The binder covers a patch of helices, loops and strands on a DUF2946 domain-containing protein from Alphaproteobacteria, a surface that mixes nonpolar side chains with charged ones.

The target sequence is: MLLAVIAVAAAVWFWQPLRAYALTGASYGARVACSCRYVEGRPLGSCRDDFEPGMGLVHLSEDDQARSVTATFPLLSRQTAVFREGEGCVLERWEN

The starting binder, an antibody Fv, is: VH: EVQLQQSGAELVKPGASVKLSCTASGFSFTVSGLHWVKQRPEKGLEWIGRIIPSVGFTKYDPKFQDKATITADTSSNTAYLQLSSLTSEDTAVYYCAGTRKPGKAYWGQGTTLTVSS VL: DIQMTQSPASLSASVGETVTITCRASGNIYYLQAWYQQKQGKSPQLLVYNSPNEVDGVPSRFSGSGSGTQYSLKINSLQPEDFGSYYCQHQYRRFITFGGGTKLEIK

Structure prediction before any mutation:
Amino acid sequence: MLLAVIAVAAAVWFWQPLRAYALTGASYGARVACSCRYVEGRPLGSCRDDFEPGMGLVHLSEDDQARSVTATFPLLSRQTAVFREGEGCVLERWEN
Amino acid sequence: EVQLQQSGAELVKPGASVKLSCTASGFSFTVSGLHWVKQRPEKGLEWIGRIIPSVGFTKYDPKFQDKATITADTSSNTAYLQLSSLTSEDTAVYYCAGTRKPGKAYWGQGTTLTVSS
Amino acid sequence: DIQMTQSPASLSASVGETVTITCRASGNIYYLQAWYQQKQGKSPQLLVYNSPNEVDGVPSRFSGSGSGTQYSLKINSLQPEDFGSYYCQHQYRRFITFGGGTKLEIK
């Protein structure tokens, strides 16, 4: 019982830092994968080859009509990068 | 006009280090990877590695892991290749290459490095 | 690691002939394959990307084909400007590998 209480308290305490870290990683992942997919023209599956170690939990999905890639840390964060001619891949979140 | 402009020829002695540069004009290479390629006289092309300047991620061919260091300065649109502990086997032309869209590869003009006593 | 075997290493041909250069990978590269032309003293120039996609500005006499482990570059009706070196290139698991090259010379 005491170990379970400690584990829950640790999870609650580190939730905000963990989400912040995951958001940064999702932002990097979305831009890197979008550049790979829509600037270099590689299939999305091979775009994971451009990631650093430690990004293994990032899930990639694409919307080919929008020319965008979404990087998702499950349960934590997601970021979408959109290819724009002349600008490359930009994060969609900043367009609000 | 889109170009990759490389630094000039280098003549260096064995054991030294050298740092070659590659500057992009007409586009920002922060949007894709920037690659370095070696070509020894009368030899084929050898990929050294690449950097993704926007995030700083590097990858190297294992043959070059202890020889080459690739860096980039996004504010100056410049990538660098540093070669250490030079030997005569490092005598070659070195190219940088990148892309802005599928089917459009841009190569620098090459930098000749000569390692001679 | 995937090895690339490019053949032939050298090839002599006359203007107007059709030639084929082949490149074999030791494992499946899923069309992540390209062809480059390099003339003496110049940087490589892209001819075909993610085989067999055409590059804007490259003459239609250059064509790529292949799948899986084997890819080819065909040059129909050679012109004087086509002589030089040709390299296959592929990307596998974050590494790029070039073939050994083919020197195409005038007969």
């Amino acid at each position: 019982m005491l170990l379970a209480v400690i584990a829950v308290a640790a999870a609650v305490w580190f939730w905000q830092p963990l989400r912040a870290y995951a958001l940064t990683g999702a932002s990097y992942g979305a831009r890197v994968a979008c550049s790979c997919r829509y600037v270099e023209g590689r299939p999305l599956g091979s775009c994971r080859d451009d990631f650093e170690p430690g990004m293994g939990l990032v899930h990639l999905s694409e919307d080919d009509q929008a020319r965008s890639v979404t990087a998702t840390f499950p349960l934590l964060s997601r970021q979408t990068a959109v290819f724009r001619e002349g600008e490359g891949c930009v994060l969609e979140r900043w367009e609000n | 006009e889109v170009q990759l402009q490389q630094s000039g020829a280098e003549l260096v002695k064995p054991g030294a280090s050298v740092k070659l540069s590659c500057t992009a004009s007409g586009f920002s290479f922060t949007v894709s990877g920037l690659h370095w390629v070696k070509q020894r006289p009368e030899k084929g092309l050898e990929w050294i590695g690449r950097i993704i300047p926007s995030v700083g991620f590097t990858k190297y061919d294992p043959k070059f892991q202890d020889k080459a260091t690739i860096t980039a300065d996004t504010s100056s649109n410049t990538a660098y290749l540093q070669l250490s502990s030079l030997t005569s086997e490092d005598t070659a032309v070195y190219y940088c290459a990148g892309t802005r869209k599928p089917g459009k590869a841009y190569w620098g003009q090459g930098t000749t490095l000569t390692v001679s006593s | 690691d995937i090895q690339m075997t490019q053949s032939p290493a050298s090839l002599s041909a006359s203007v107007g002939e059709t030639v084929t250069i082949t490149c074999r990978a030791s494992g499946n590269i899923y069309y992540l394959q390209a062809w480059y032309q390099q003339k003496q003293g110049k940087s490589p120039q892209l001819l075909v990307y993610n085989s067999p996609n055409e590059v804007d500005g490259v003459p239609s006499r250059f064509s790529g084909s292949g799948s899986g482990t084997q890819y080819s570059l065909k040059i129909n009706s050679l012109q004087p400007e086509d002589f030089g070196s040709y390299y296959c290139q592929h990307q596998y698991r974050r590494f790029i590998t070039f073939g050994g090259g083919t020197k195409l010379e005038i007969k």

Binder residues carry H: or L: for the heavy or light chain and are numbered sequentially along each, while target residues have no prefix. Every structure and binding change here is computed, not measured. Each variant is compared with the parent sequence, the best design up to that point.

Is H:F57R good or bad for binding? Very bad, by prediction. In CDR-H2, H:F57 rests against Y28, F51, E52 and M55, and with arginine the model cannot place the binder reliably. A flexible, charged side chain probably suits this largely nonpolar patch poorly.

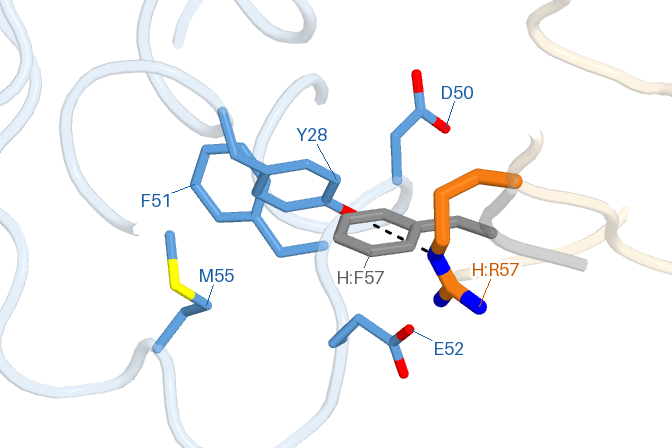
H:F57R is shown near Y28, F51, E52 and M55, with the old side chain gray, the new one orange and target residues blue. Throughout, dashed lines are the polar contacts of just the one model drawn; the discussion ignores those that don't recur across predictions.

Is L:N50D/L:R93N an improvement over the parent sequence? No, it is a large predicted step backward. L:N50 in CDR-L2 hydrogen bonds to the G41 backbone, while L:R93 in CDR-L3 only grazes D49. The variant has no dependable pose. Both mutations make the binder more negative against an acid-rich surface, which may hurt, but their effects cannot be separated.

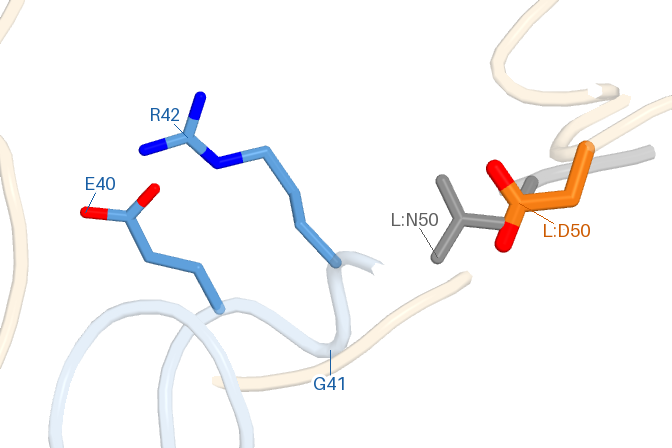
L:N50D is shown with E40, G41 and R42.

What happens to affinity with H:F57Y? Predicted affinity falls, and the pose is again uncertain. Tyrosine keeps the ring that lies against Y28 and M55, so the added hydroxyl presumably fits badly or is costly to bury.

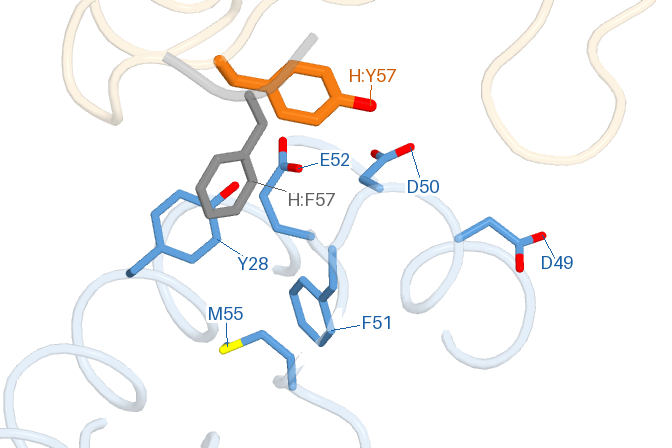
H:F57Y is shown among Y28, F51, E52 and M55.

Should H:S54F/L:L32Y bind worse than the parent sequence? No, it is expected to bind better, and becomes the new parent. In CDR-H2, serine only brushes R31, whereas H:F54 lies against Y28 and R31. In CDR-L1, L:Y32 extends leucine's contact with P43 to G41 and R42. Elsewhere, H:H35 and L:Q91 gain hydrogen bonds to E40 and L:Y92 meets P43, while H:P102 leaves E40. The broad rings plausibly cover more surface, though neither can be credited alone.

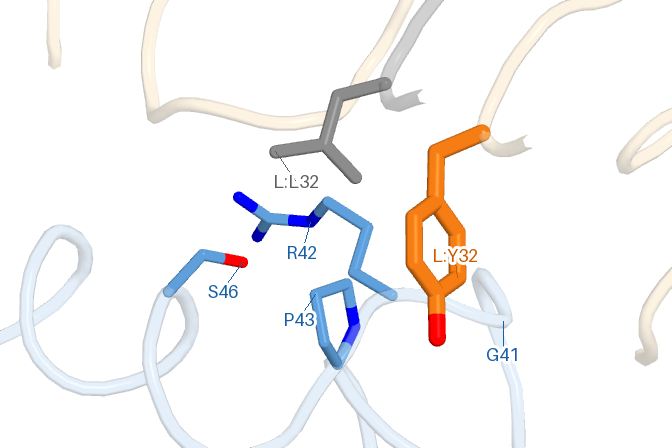
L:L32Y is shown with G41, R42, P43 and S46.

Keep or toss H:K101R/L:R94L? Either, as predicted binding is about the same, so the parent stays. CDR-H3 loses the salt bridge from H:K101 to E85. In CDR-L3, L:L94 still leans on D49 and adds a backbone hydrogen bond to it, perhaps offsetting that loss.

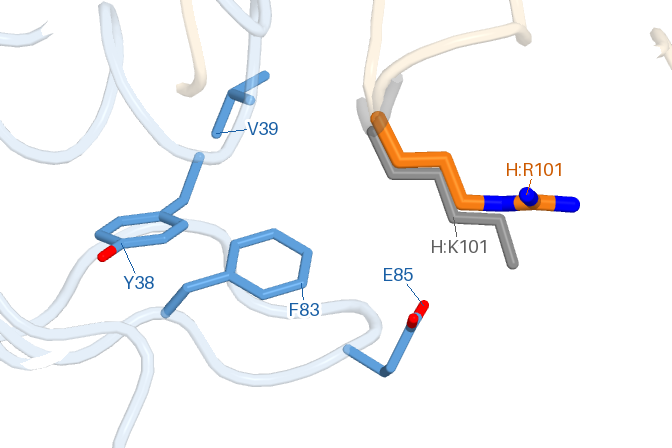
H:K101R is shown near V39, F83 and E85.

Does H:V31I help or harm binding? Neither, in the model. This CDR-H1 residue keeps its backbone hydrogen bond to S35, and the longer side chain reaches V39, E87 and G88. The extra contact brings no clear gain, and the mutation is left behind.

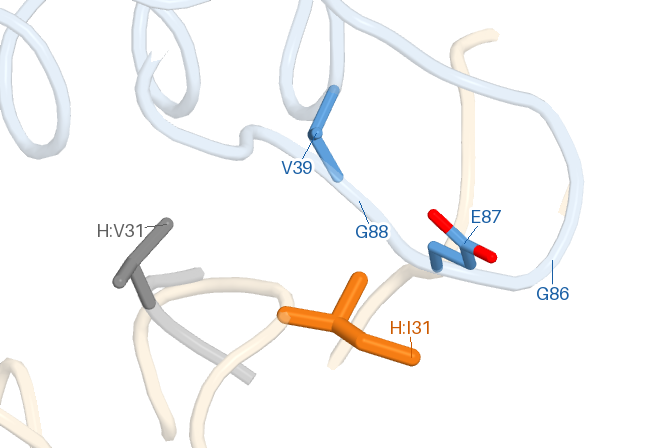
H:V31I is shown near V39, E87 and G88, with the old binder laid onto the new pose.

Does H:S32T/H:R100E/L:Y92L/L:R93Y improve on the parent sequence? No, it is predicted to be on par, and the parent stands. H:T32 loosens the contact with V39, and H:E100 stays as peripheral as arginine. L:L92 preserves both the P43 contact and the backbone hydrogen bond to S46, while L:Y93 gives up a salt bridge to D49. That bridge appears dispensable in this combination.

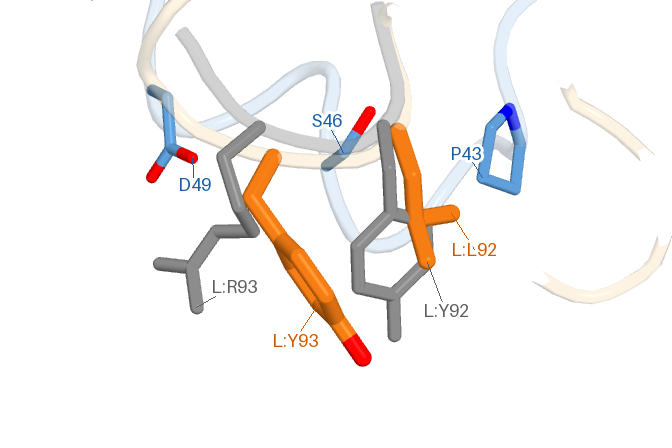
L:Y92L/L:R93Y is shown with P43, S46 and D49.

How does affinity respond to H:G33S/L:Q91N? Computed affinity holds steady, leaving the parent in place. H:S33 gains a hydrogen bond to E40, while the shorter L:N91 loses one to the E40 backbone but stays against R42. H:R50 also comes near the like-charged R42. The gains and losses may cancel.

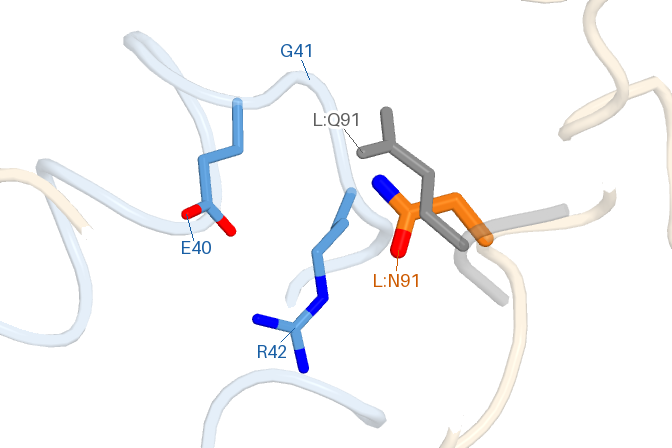
L:Q91N is shown with E40, G41 and R42.

Would H:R100M weaken binding? No, the prediction is about the same, and the parent is retained. Both side chains merely skim V39 and F83, so this CDR-H3 charge seems to contribute little.

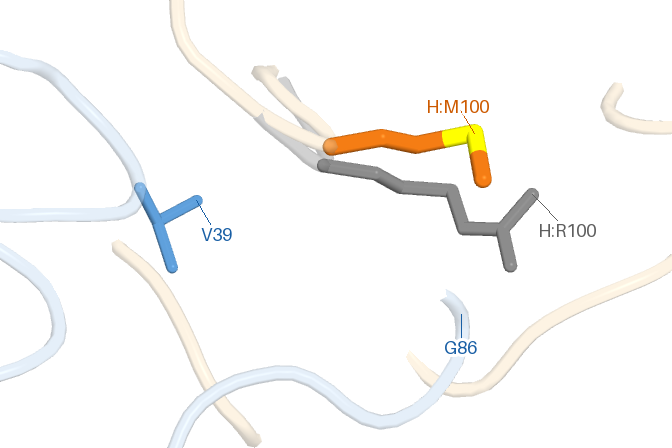
H:R100M is shown near V39 and G86.

Is H:V31I/H:I52L/H:R100L/L:Q91N one to keep or toss? Keep: predicted binding improves, making this the parent sequence. H:I31 settles against E87 and G88, without the S35 hydrogen bond in this pose. H:L52 holds V32 but releases D50, and H:L100 remains marginal. L:N91 trades its hydrogen bond with E40 for a backbone one with R42. Elsewhere, H:K59 gains a salt bridge to D50, H:F54 reaches S35, and H:F57 leaves F51. A small reseating of the interface may explain the gain, but no single mutation can claim it.

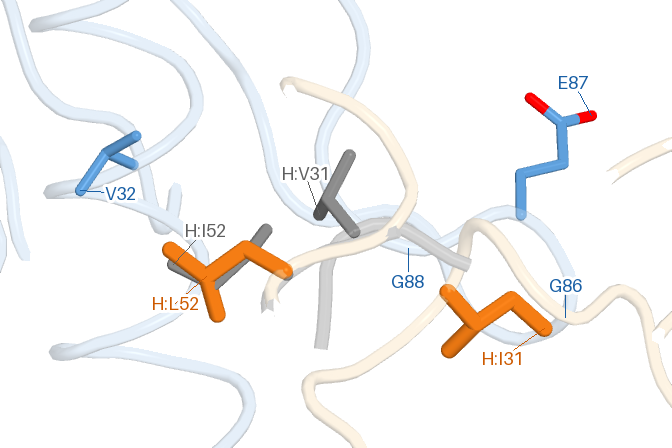
H:V31I/H:I52L is shown near V32, E87 and G88, with the old binder laid onto the new pose.

Good or bad for binding: H:K101Y/H:A105E/L:N91H/L:R93Q? Bad, the model predicts, so the parent remains. The salt bridges from H:K101 to E85 and L:R93 to D49 disappear, as does the one from H:K59 to D50. L:H91 loses the hydrogen bond to R42, and H:E105 makes no lasting contact. Shedding positive charge against these acids is a plausible cause, though the mutations act together.

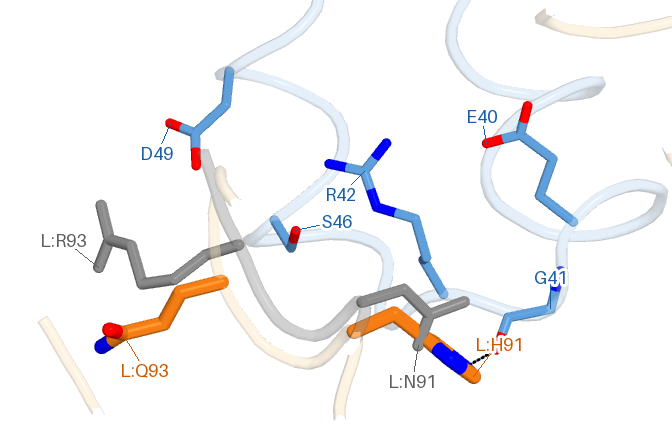
L:N91H/L:R93Q is shown near E40, R42, S46 and D49.

Is L:Y31G an advance on the parent sequence? Yes, it is a predicted improvement and is carried forward. Neither residue at this CDR-L1 position touches the target consistently, and H:F54 even loses contact with V32 and S35. The contacts do not explain the result.

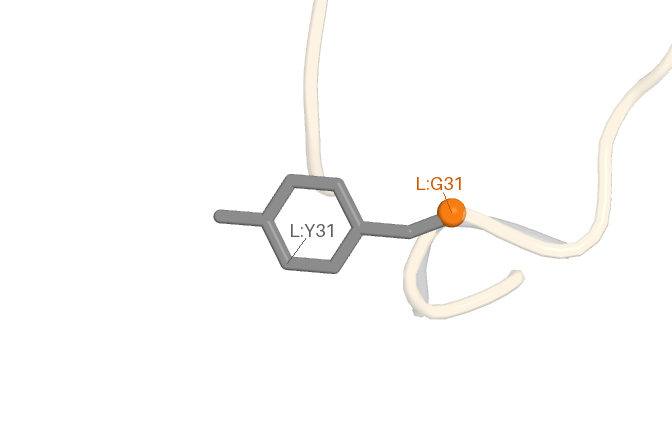
L:Y31G is shown with no target residue close enough to draw.

What does H:S32A do to affinity? Modelled affinity holds steady, and serine stays. Alanine lets go of V39, suggesting that this small CDR-H1 contact carries little weight.

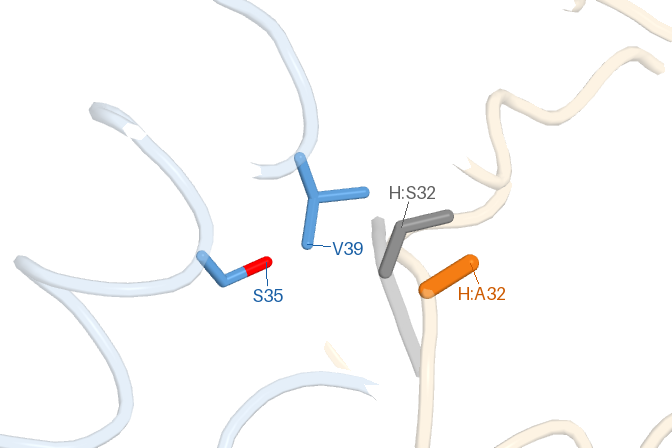
H:S32A is shown near S35 and V39.

Should H:S32T/H:R50L/H:F57L/L:R93Y bind less well than the parent sequence? Yes, it is expected to be worse, and is dropped. H:L50 loses the salt bridge to D50, and H:L57 only grazes Y28 and D50 where phenylalanine covered Y28, V32, E52 and M55. H:T32 leaves V39, H:L52 leaves V32, and L:Y93 remains marginal. Despite new contacts with F83 and E40, the weakened CDR-H2 grip probably dominates.

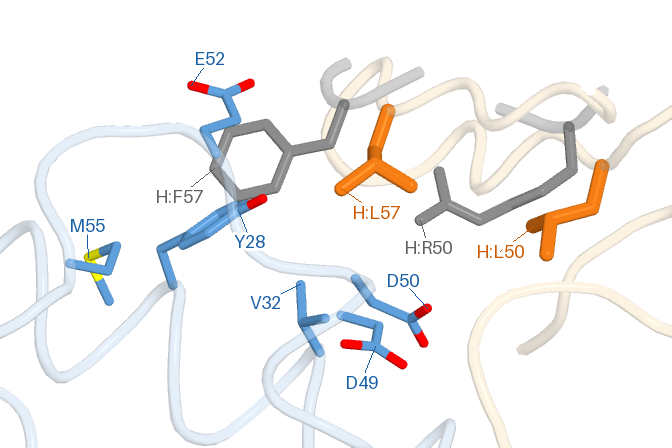
H:F57L/H:R50L is shown near Y28, V32, D50, E52 and M55.

Keep or toss H:S32A/H:F57L? Toss, since predicted binding worsens. H:A32 loosens from V39, and H:L57 touches V32, D50 and E52 but misses Y28 and M55. H:V55 also leaves V32, and H:K59 loses its bridge to D50. Because H:S32A alone is neutral in this parent, leucine is the likely cause, apparently too small to replace the ring.

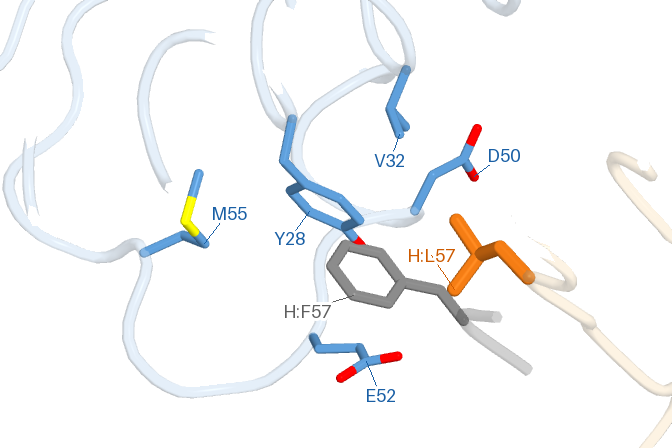
H:F57L is shown with Y28, V32, D50, E52 and M55.

Is H:T30R/L:N91W good or bad for binding? Neither, as computed, so the parent is unchanged. Position H:30 only brushes R31 with either side chain. L:W91 lies against E40 and R42 but loses the backbone hydrogen bond. H:F54 regains V32 and S35 while H:K59 loses its D50 bridge, so added packing may balance lost polar contacts.

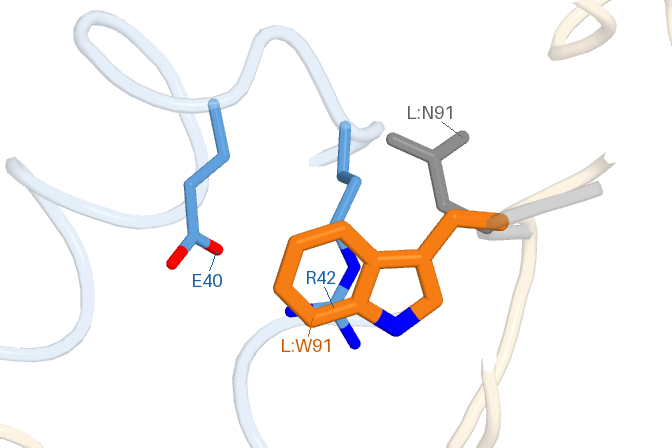
L:N91W is shown with E40 and R42.

Does H:K101R alone improve on the parent sequence? No, it is on par by prediction, and lysine stays. This time arginine keeps the salt bridge to E85, and H:F54 picks up V32. Either basic side chain seems adequate here.

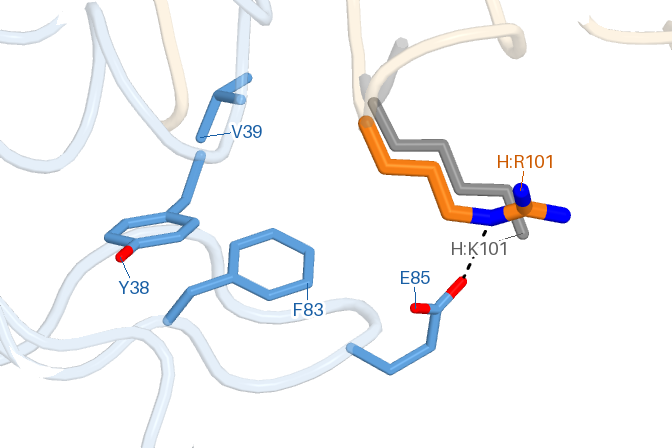
H:K101R is shown near Y38, V39, F83 and E85.

The best design overall carries H:V31I/H:I52L/H:S54F/H:R100L/L:Y31G/L:L32Y/L:Q91N. It is predicted to bind far better than the start, with moderate confidence in its modelled interface.

Its sequence is: VH: EVQLQQSGAELVKPGASVKLSCTASGFSFTISGLHWVKQRPEKGLEWIGRILPFVGFTKYDPKFQDKATITADTSSNTAYLQLSSLTSEDTAVYYCAGTLKPGKAYWGQGTTLTVSS VL: DIQMTQSPASLSASVGETVTITCRASGNIYGYQAWYQQKQGKSPQLLVYNSPNEVDGVPSRFSGSGSGTQYSLKINSLQPEDFGSYYCQHNYRRFITFGGGTKLEIK

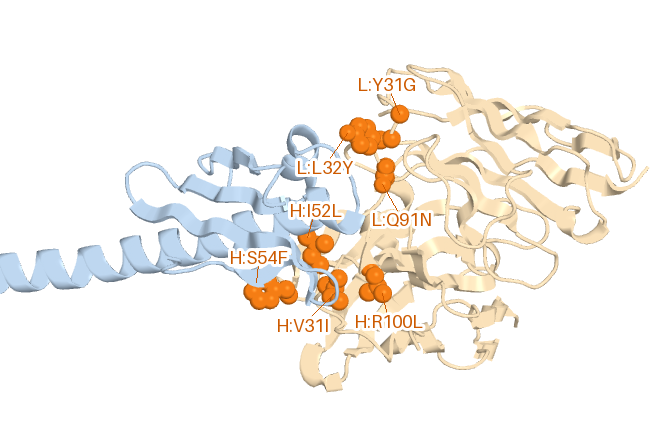
The whole final complex is shown with the target pale blue, the binder pale orange and side chains that differ from the start as orange spheres.

The predictions favor a nonpolar CDR-H2 face over Y28, V32 and M55, built from H:L52, H:F54, H:V55 and especially H:F57. On the light chain, they favor L:Y32 across R42 and P43, a gain seen only together with H:F54, and, for unexplained reasons, glycine at L:31. The preferred design also pairs H:R50 and H:K59 with D50, sets a basic H:101 against E85, and hydrogen bonds L:N50 to the G41 backbone. Positions H:32 and H:100 look tolerant, and L:91 accepts asparagine or tryptophan in the combinations tried. The predictions argue against replacing H:F57 with arginine, tyrosine or leucine and, less firmly, against L:N50D/L:R93N or giving up several salt bridges to the target's acids at once.